Scientist: The target is dynein light chain from Albugo.

Target sequence: MSAFEVASYFWKGFFFDEMHGESKYEFRQVKDEVEIVVQKAISKVIDGQEYDHIKANDCIQNVLKVCIDELKQVSTNFKFIVTCHFQQRKGAALESHSSVYWDEDTDGSCVITWESSSLTAILYVYGLAL

Starting nanobody, numbered sequentially along the chain: QVQLVESGGGLVQAGGSLRLSCAASRRLSSAFTMAWFRQAPGKEREFVAKIEWSDGDTTYGDSVKGRFTISRDKGKNTVYLQMDSLKPEDTAVYYCAAELRYYPSNPPESFSYWGQGTQVTVSS

Computed backbone of the complex, before any changes:
């Protein structure tokens, strides 16, 4: 390995360590913070509201906007995808699953559920490291 | 992972004032609660004040209520403790602490991140 190649490799490793504290960003390191931030965002937007199919779309859009704004405060080193599902609590079952093809070491996801007497909100958050 | 660095400690006469600062190593999200604790020699660590990062809601320990004010500057990722009407009993090492907000209680063991502390000495 030439001196130039060694210097280039060292600089890349040093730069990543100094800039980020680790050689790569991992979603598992921010997952707990993401869950709390999203839970607070949902509660803030939905607090006191009953299920209303007329308002549901606007409410979902508002939840998503607040969640994305909050996730930017958690980290700028991920691309975030947030989905939001409102379900009226009338006893119907829901099964929801995701499949991904991504970087298993750095990318990740979590599920946040919020409930009231008439409404269940289910959010999937996906973080893909940049 | 969050690193916390306190500053502003020192020697002050009784009745005087000091302002402590605690800088966080990264931007803090709405998940964080920031707090000040203090420890005098031979005593257990004592809760002083806390602030919820997002809404600025504050709580104070009984011994400092009315004399100390906790505040934050989101843009600088910094929490402050303004200490007025200082008494010799306030002499301690003051620690900045942070936790991902989970409970309303304030035991030291619920806080995951700690600064190294800054000494405050109040002389007669």
């Amino acid at each position: 390995m030439s001196a130039f190649e060694v210097a280039s490799y060292f600089w890349k490793g040093f730069f990543f360590d100094e800039m980020h504290g680790e050689s790569k960003y991992e979603f598992r390191q921010v997952k707990d913070e993401v869950e709390i931030v999203v839970q607070k965002a949902i509660s803030k937007v939905i607090d006191g509201q009953e299920y209303d199919h007329i308002k549901a779309n606007d409410c979902i859009q508002n939840v998503l906007k607040v969640c994305i704004d909050e996730l930017k405060q958690v980290s700028t080193n991920f691309k975030f995808i947030v989905t939001c599902h409102f379900q009226q609590r009338k006893g119907a079952a829901l099964e929801s699953h995701s499949s991904v093809y991504w970087d298993e070491d750095t990318d990740g996801s979590c599920v946040i559920t919020w409930e009231s007497s008439s409404l269940t909100a289910i959010l999937y958050v996906y973080g893909l490291a940049l | 992972q969050v690193q916390l660095v306190e500053s502003g400690g020192g020697l002050v006469q009784a009745g005087g004032s000091l302002r402590l600062s605690c800088a966080a190593s990264r931007r803090l999200s709405s998940a964080f609660t920031m707090a000040w604790f203090r420890q005098a020699p031979g005593k257990e660590r004592e809760f002083v004040a806390k602030i919820e990062w997002s809404d600025g809601d504050t709580t104070y320990g009984d011994s400092v209520k009315g004399r100390f004010t906790i505040s934050r500057d989101k843009g600088k990722n910094t929490v402050y403790l303004q200490m007025d009407s200082l008494k010799p009993e306030d002499t301690a090492v003051y620690y900045c602490a942070a936790e991902l907000r989970y409970y309303p209680s304030n035991p030291p063991e619920s806080f995951s991140y700690w600064g190294q502390g800054t000494q405050v000495t109040v002389s007669s």

Every structure and binding outcome here comes from computation rather than experiment.

Would S30M, in the binder's CDR1, hurt how it sticks to the target?

Colleague: Yes, it's predicted to hurt. Ser30 hydrogen-bonds to the target's Glu70 and, through its backbone, to Lys40. Methionine has no hydroxyl, which may matter, but the variant has no reliable placement to show why.

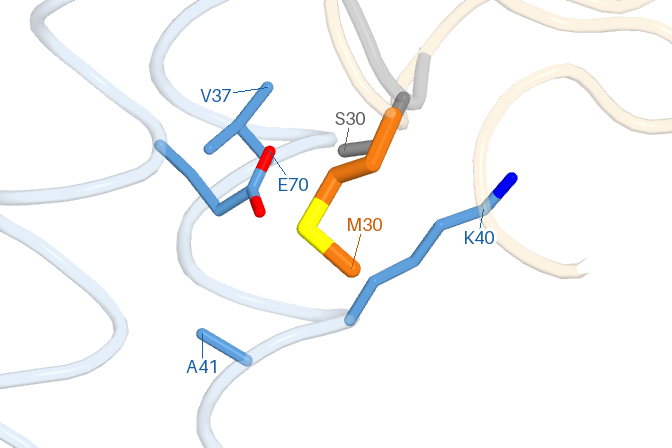
S30M near the target's Val37, Lys40, Ala41 and Glu70, with the old side chain gray, the new one orange and target residues blue. Here and below, any dashes link polar atoms that lie close in one sampled model; the text counts only contacts that most of the models share.

Scientist: Does R27F+S29P, also in CDR1, bind more tightly than the starting design?

Colleague: No, predicted binding is far weaker. Arg27 rests against the target's Gln73, and Ser29 hydrogen-bonds to its Glu33. Proline cannot donate that bond and restricts the backbone, though either change could explain the uncertain docking.

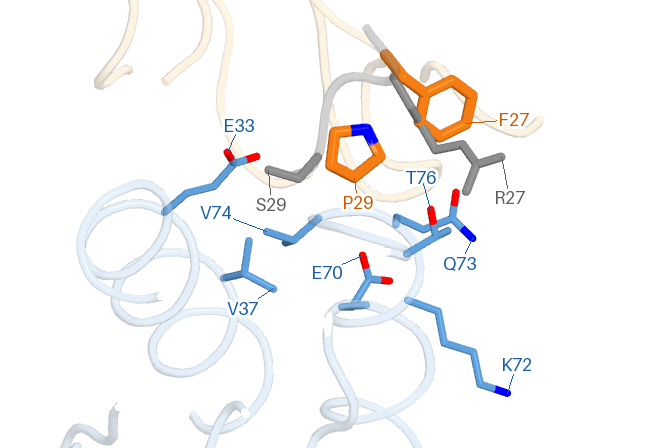
R27F+S29P near the target's Glu33, Gln73 and Val74.

Scientist: Would L100V, in CDR3, hurt the binder's grip?

Colleague: Yes, it should weaken greatly. Leu100 lies against Glu33 and Ile36 on a target helix. Valine is shorter and may not reach them, though no dependable pose emerges.

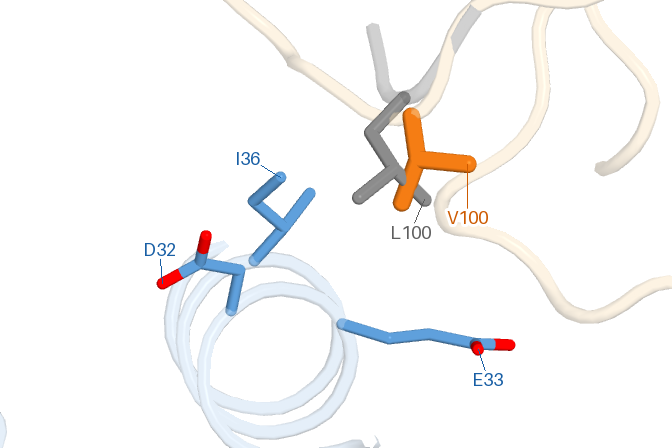
L100V overlaid on the earlier pose, near the target's Asp32, Glu33 and Ile36.

Scientist: Would F32Y, in CDR1, hurt how it sticks?

Colleague: Yes, it's predicted to hurt badly. Phe32 leans on the target's Glu33. Tyrosine adds only a hydroxyl, yet the binding position becomes uncertain, and the contacts don't explain why.

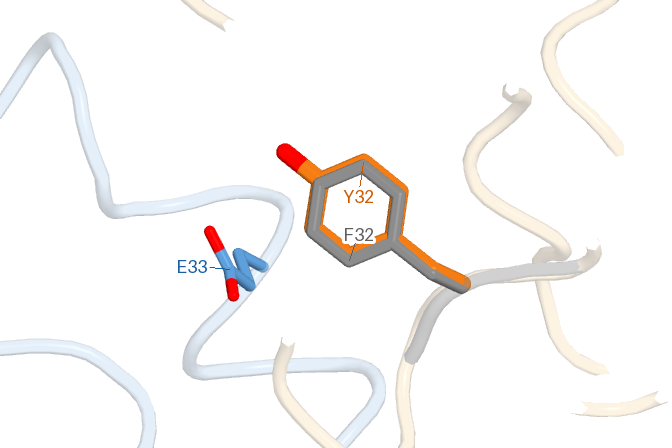
F32Y overlaid on the earlier pose, beside the target's Glu33.

Scientist: Does R27N+S29Q bind more tightly?

Colleague: No, computed binding is much weaker, with no settled pose. Asparagine shortens the side chain meeting the target's Gln73, while glutamine lengthens the one bonding to Glu33. Being polar is apparently not enough for this pair.

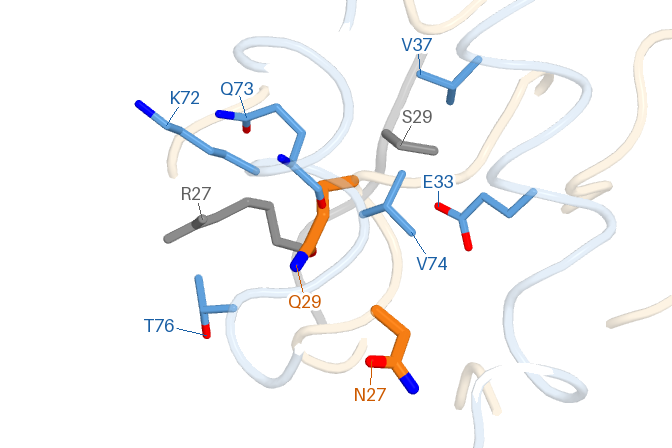
R27N+S29Q overlaid on the earlier pose, near the target's Glu33, Gln73 and Val74.

Scientist: Would F32L+L100A hurt the grip?

Colleague: Yes, a large loss is expected. Both original residues cover the target's Glu33, and Leu100 also meets Ile36. Shrinking both plausibly leaves too little contact to hold the binder in place.

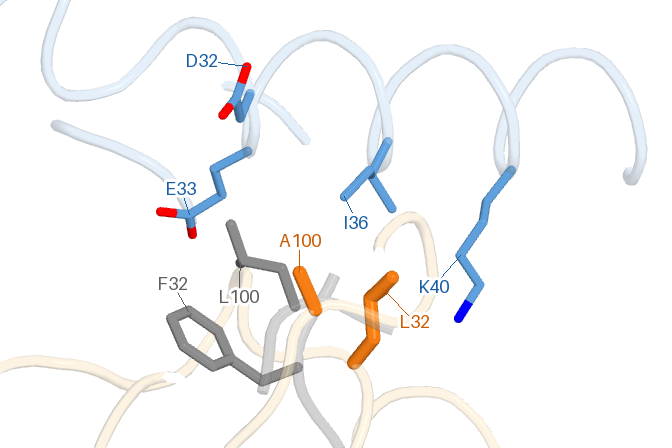
F32L+L100A overlaid on the earlier pose, near the target's Glu33 and Ile36.

Scientist: Would S54T, in CDR2, hurt how it sticks?

Colleague: Yes, severely, by prediction. Ser54 only grazes the target's Lys40, so the contacts don't explain why an extra methyl group leaves the docking unresolved.

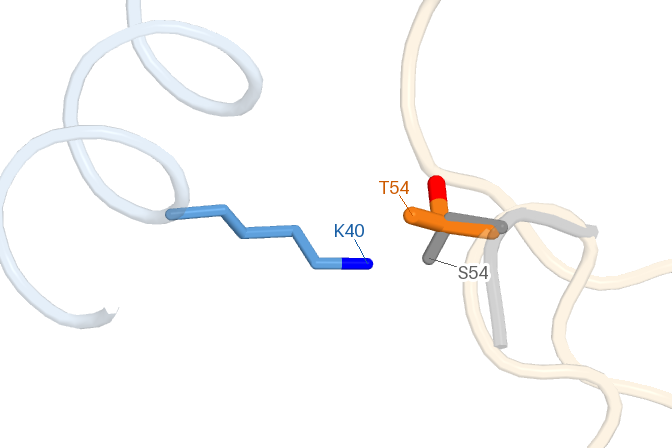
S54T overlaid on the earlier pose, near the target's Lys40.

Scientist: Does S30V+L100R bind more tightly?

Colleague: No, it's predicted to bind far more weakly, without a trustworthy pose. Valine removes the hydroxyl that bonds to the target's Glu70, and arginine brings charge beside its hydrophobic Ile36. Either could be responsible.

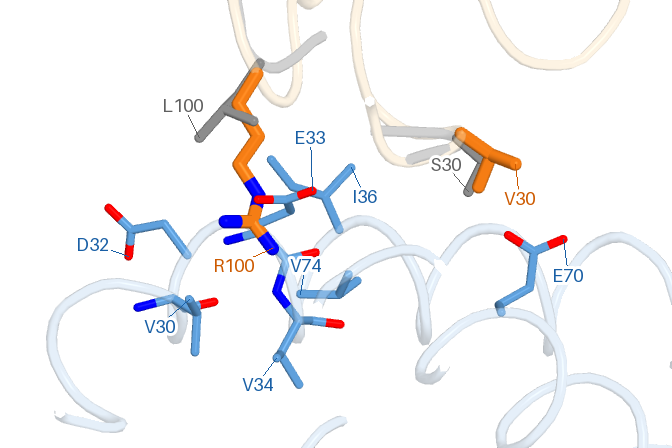
S30V+L100R overlaid on the earlier pose, near the target's Glu33, Ile36 and Glu70.

Scientist: Would F32W hurt the grip?

Colleague: No, it's predicted to improve it. Tryptophan keeps phenylalanine's contact with the target's Glu33 and adds a hydrogen bond. Its ring NH may be better positioned for that than tyrosine's hydroxyl. The binder's Ala31 loses contact with Glu33, while Ser30 gains a backbone hydrogen bond to Glu70. This becomes the best design so far.

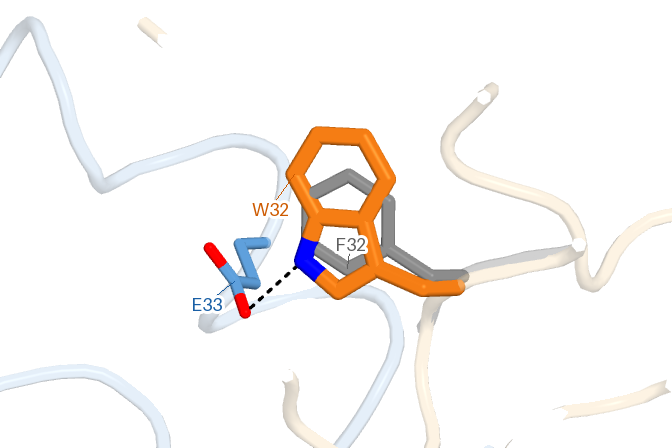
F32W beside the target's Glu33.

Scientist: With Trp32 kept, would S29W+Y102W hurt how it sticks?

Colleague: Yes, it's predicted to hurt greatly. Ser29 bonds to the target's Glu33 and nestles against Gln73 and Val74, while Tyr102 in CDR3 touches Ile36. The larger rings may crowd these sites, but no clear pose confirms it.

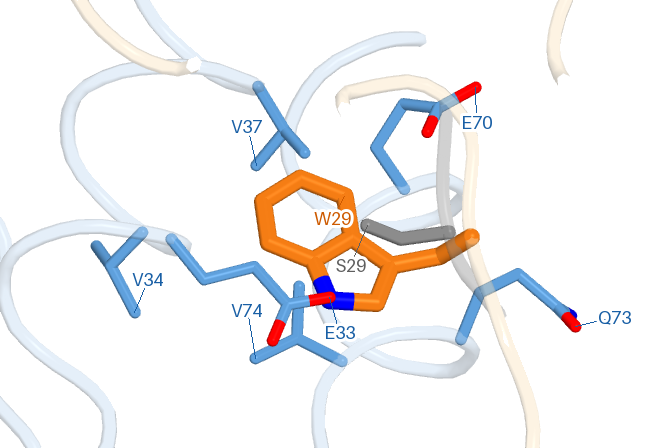
S29W overlaid on the earlier pose, near the target's Glu33, Gln73 and Val74.

Scientist: Does L100P+Y103L bind more tightly than the best design so far?

Colleague: No, modelled binding is far weaker and the placement unreliable. Leu100 meets the target's Glu33, and Tyr103 meets Gln39. Proline might distort CDR3, while leucine gives up tyrosine's broad ring.

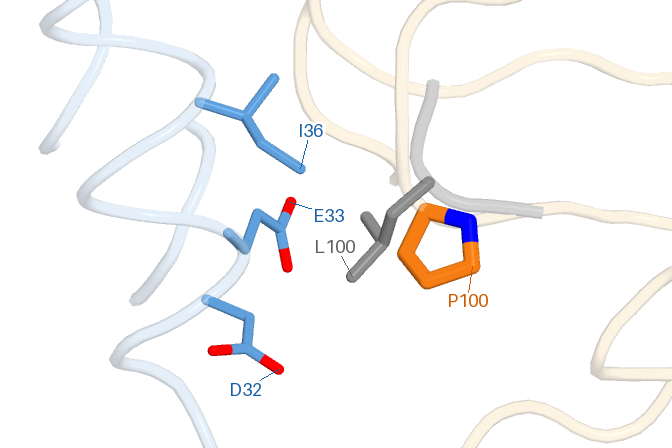
L100P overlaid on the earlier pose, near the target's Asp32, Glu33 and Ile36.

Scientist: Would S54F hurt the grip?

Colleague: Yes, it should weaken sharply. Ser54 has no consistent target contact here, and the phenylalanine variant has no convincing pose, so the contacts offer no explanation.

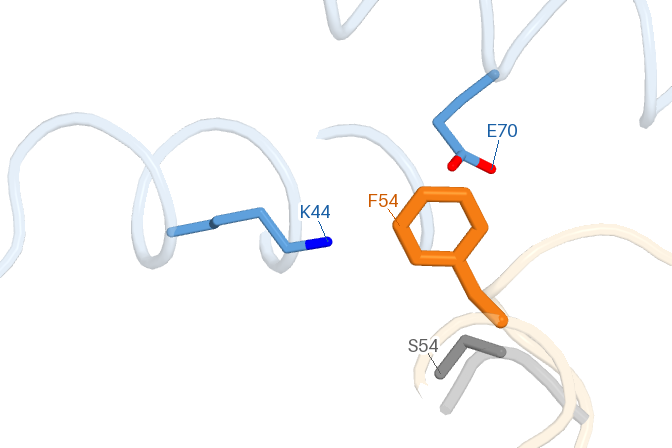
S54F near the target's Lys44 and Glu70.

Scientist: Would S30M+L100M hurt how it sticks?

Colleague: No, it should help a great deal, actually. Met30 gives up serine's side-chain bond to the target's Glu70 but keeps the backbone bonds to Lys40 and Glu70. It also settles against Val37, Ala41, Val66, Lys40 and Glu70, a partly hydrophobic patch that suits a long, flexible, nonpolar side chain. Met100 retains leucine's contact with Glu33, and the binder's Glu52 gains a salt bridge to Lys40.

S30M alone was predicted to hurt the starting design, so its value may depend on Met100, Trp32 or both. The pair carries forward with Trp32.

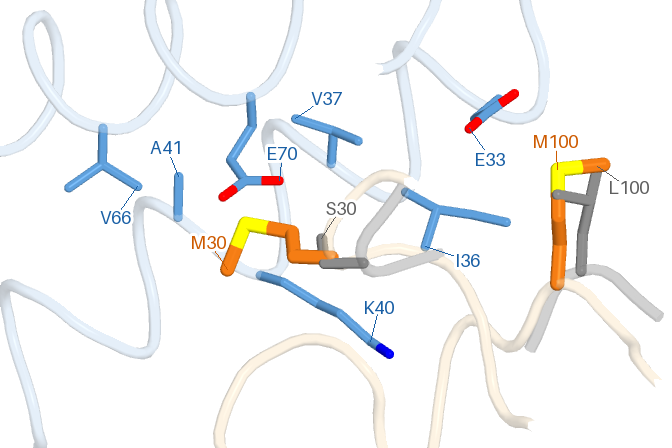
S30M+L100M among the target's Glu33, Ile36, Val37, Lys40, Ala41, Val66 and Glu70.

Scientist: Does S29R bind more tightly than that design?

Colleague: No, predicted binding is far weaker. Ser29 hydrogen-bonds to the target's Glu33. Arginine could in principle pair with that acid, yet the docking becomes doubtful, suggesting that fit matters more than charge here.

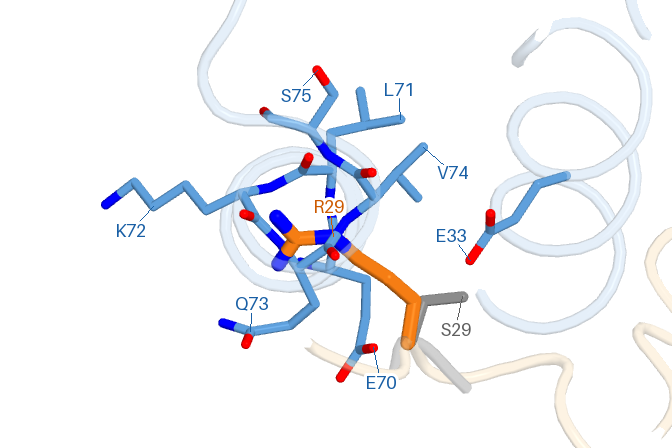
S29R overlaid on the earlier pose, near the target's Glu33, Glu70 and Gln73.

Scientist: Would L28T+S29N, in CDR1, hurt the grip?

Colleague: Yes, a steep drop is expected, with no secure placement. Leu28 only brushes the target's Gln73, though it might support the loop. Asparagine may not reproduce Ser29's bond to Glu33, but the two effects can't be separated.

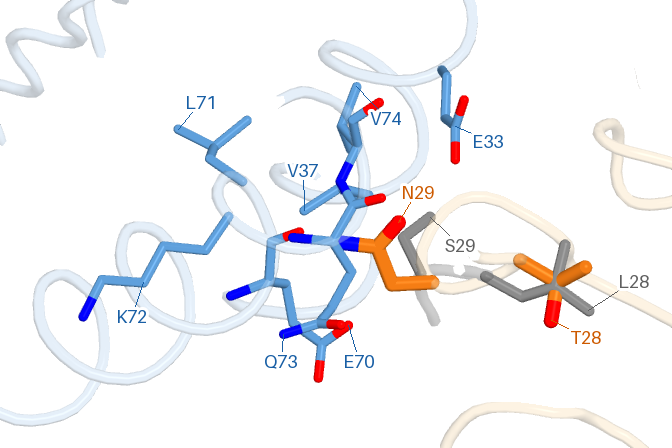
L28T+S29N overlaid on the earlier pose, near the target's Glu33 and Gln73.

Scientist: Would R27F on its own hurt how it sticks?

Colleague: Yes, it's predicted to hurt. Phenylalanine touches the target's Gln73 just as arginine does, but the salt bridge between the binder's Glu52 and the target's Lys40 disappears. The local contacts don't explain that distant loss.

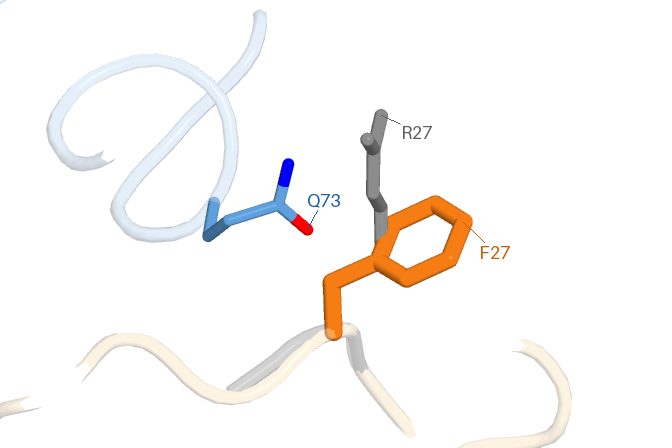
R27F beside the target's Gln73, with the old binder overlaid on the new pose.

Scientist: Does S54F+R101D bind more tightly than the best design so far?

Colleague: Yes, it's predicted to bind more tightly. Arg101 in CDR3 bonds through its backbone to the target's Lys40, but both are positively charged. Asp101 forms a salt bridge instead. Phe54 lies against Lys44 and Glu70, where serine had no stable contact.

The binder's Asp55 also gains a salt bridge to Lys44, Met30 reaches that lysine, and Arg27 hydrogen-bonds to the backbone of Lys72. The Glu52 bridge to Lys40 and Tyr102's contact with Gln39 are lost. S54F alone fared badly in an earlier design, so neither change gets sole credit. Both are kept.

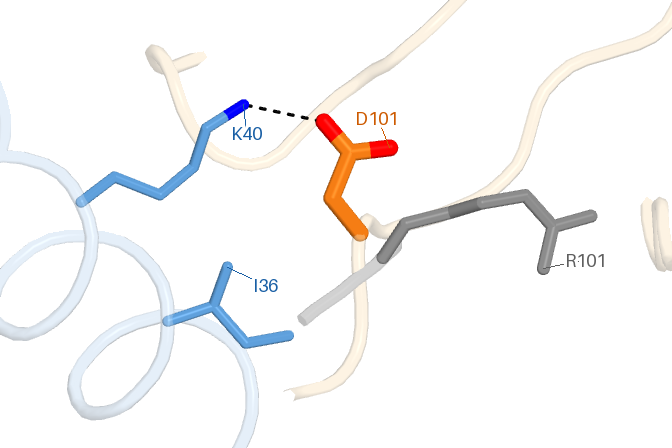
R101D near the target's Ile36 and Lys40.

Scientist: Which design is best overall?

Colleague: The one carrying S30M+F32W+S54F+L100M+R101D. It's predicted to bind far better than the start, with a confidently modelled interface.

Final sequence: QVQLVESGGGLVQAGGSLRLSCAASRRLSMAWTMAWFRQAPGKEREFVAKIEWFDGDTTYGDSVKGRFTISRDKGKNTVYLQMDSLKPEDTAVYYCAAEMDYYPSNPPESFSYWGQGTQVTVSS

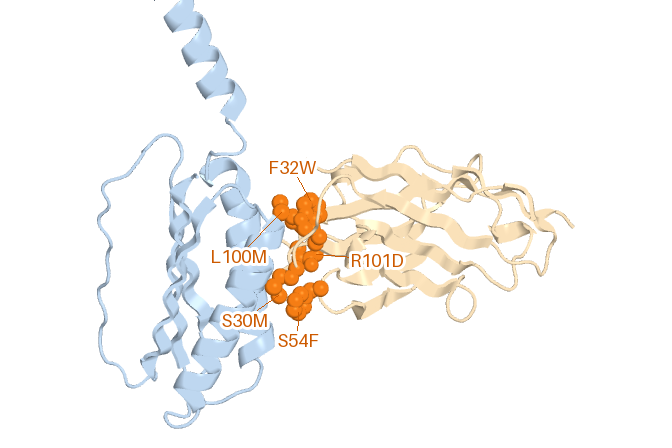
The final complex, with the target pale blue, the binder pale orange and side chains that differ from the start as orange spheres.

Scientist: What does this target want from a binder?

Colleague: The predictions favor surrounding the target's Glu33 with a salt bridge from Arg26 and hydrogen bonds from small Ser29 and aromatic Trp32. They favor methionine at binder position 30, against Val37, Ala41 and Val66, together with methionine at 100, against Glu33 and Ile36. The target's Lys40 and Lys44 suit acidic partners, here Asp101 and Asp55, with Phe54 alongside. Arg27 bonds to the target's backbone, while Tyr102 and Tyr103 cover Asp32, Ile36 and Gln39.

They disfavor replacing Ser29 or shortening residue 100, although most of that evidence comes from paired changes. Tyrosine at 32, phenylalanine at 27 and threonine at 54 also fare poorly. Met30 and Phe54 are favored only in combination with other changes, so avoid judging either apart from the rest of the binder.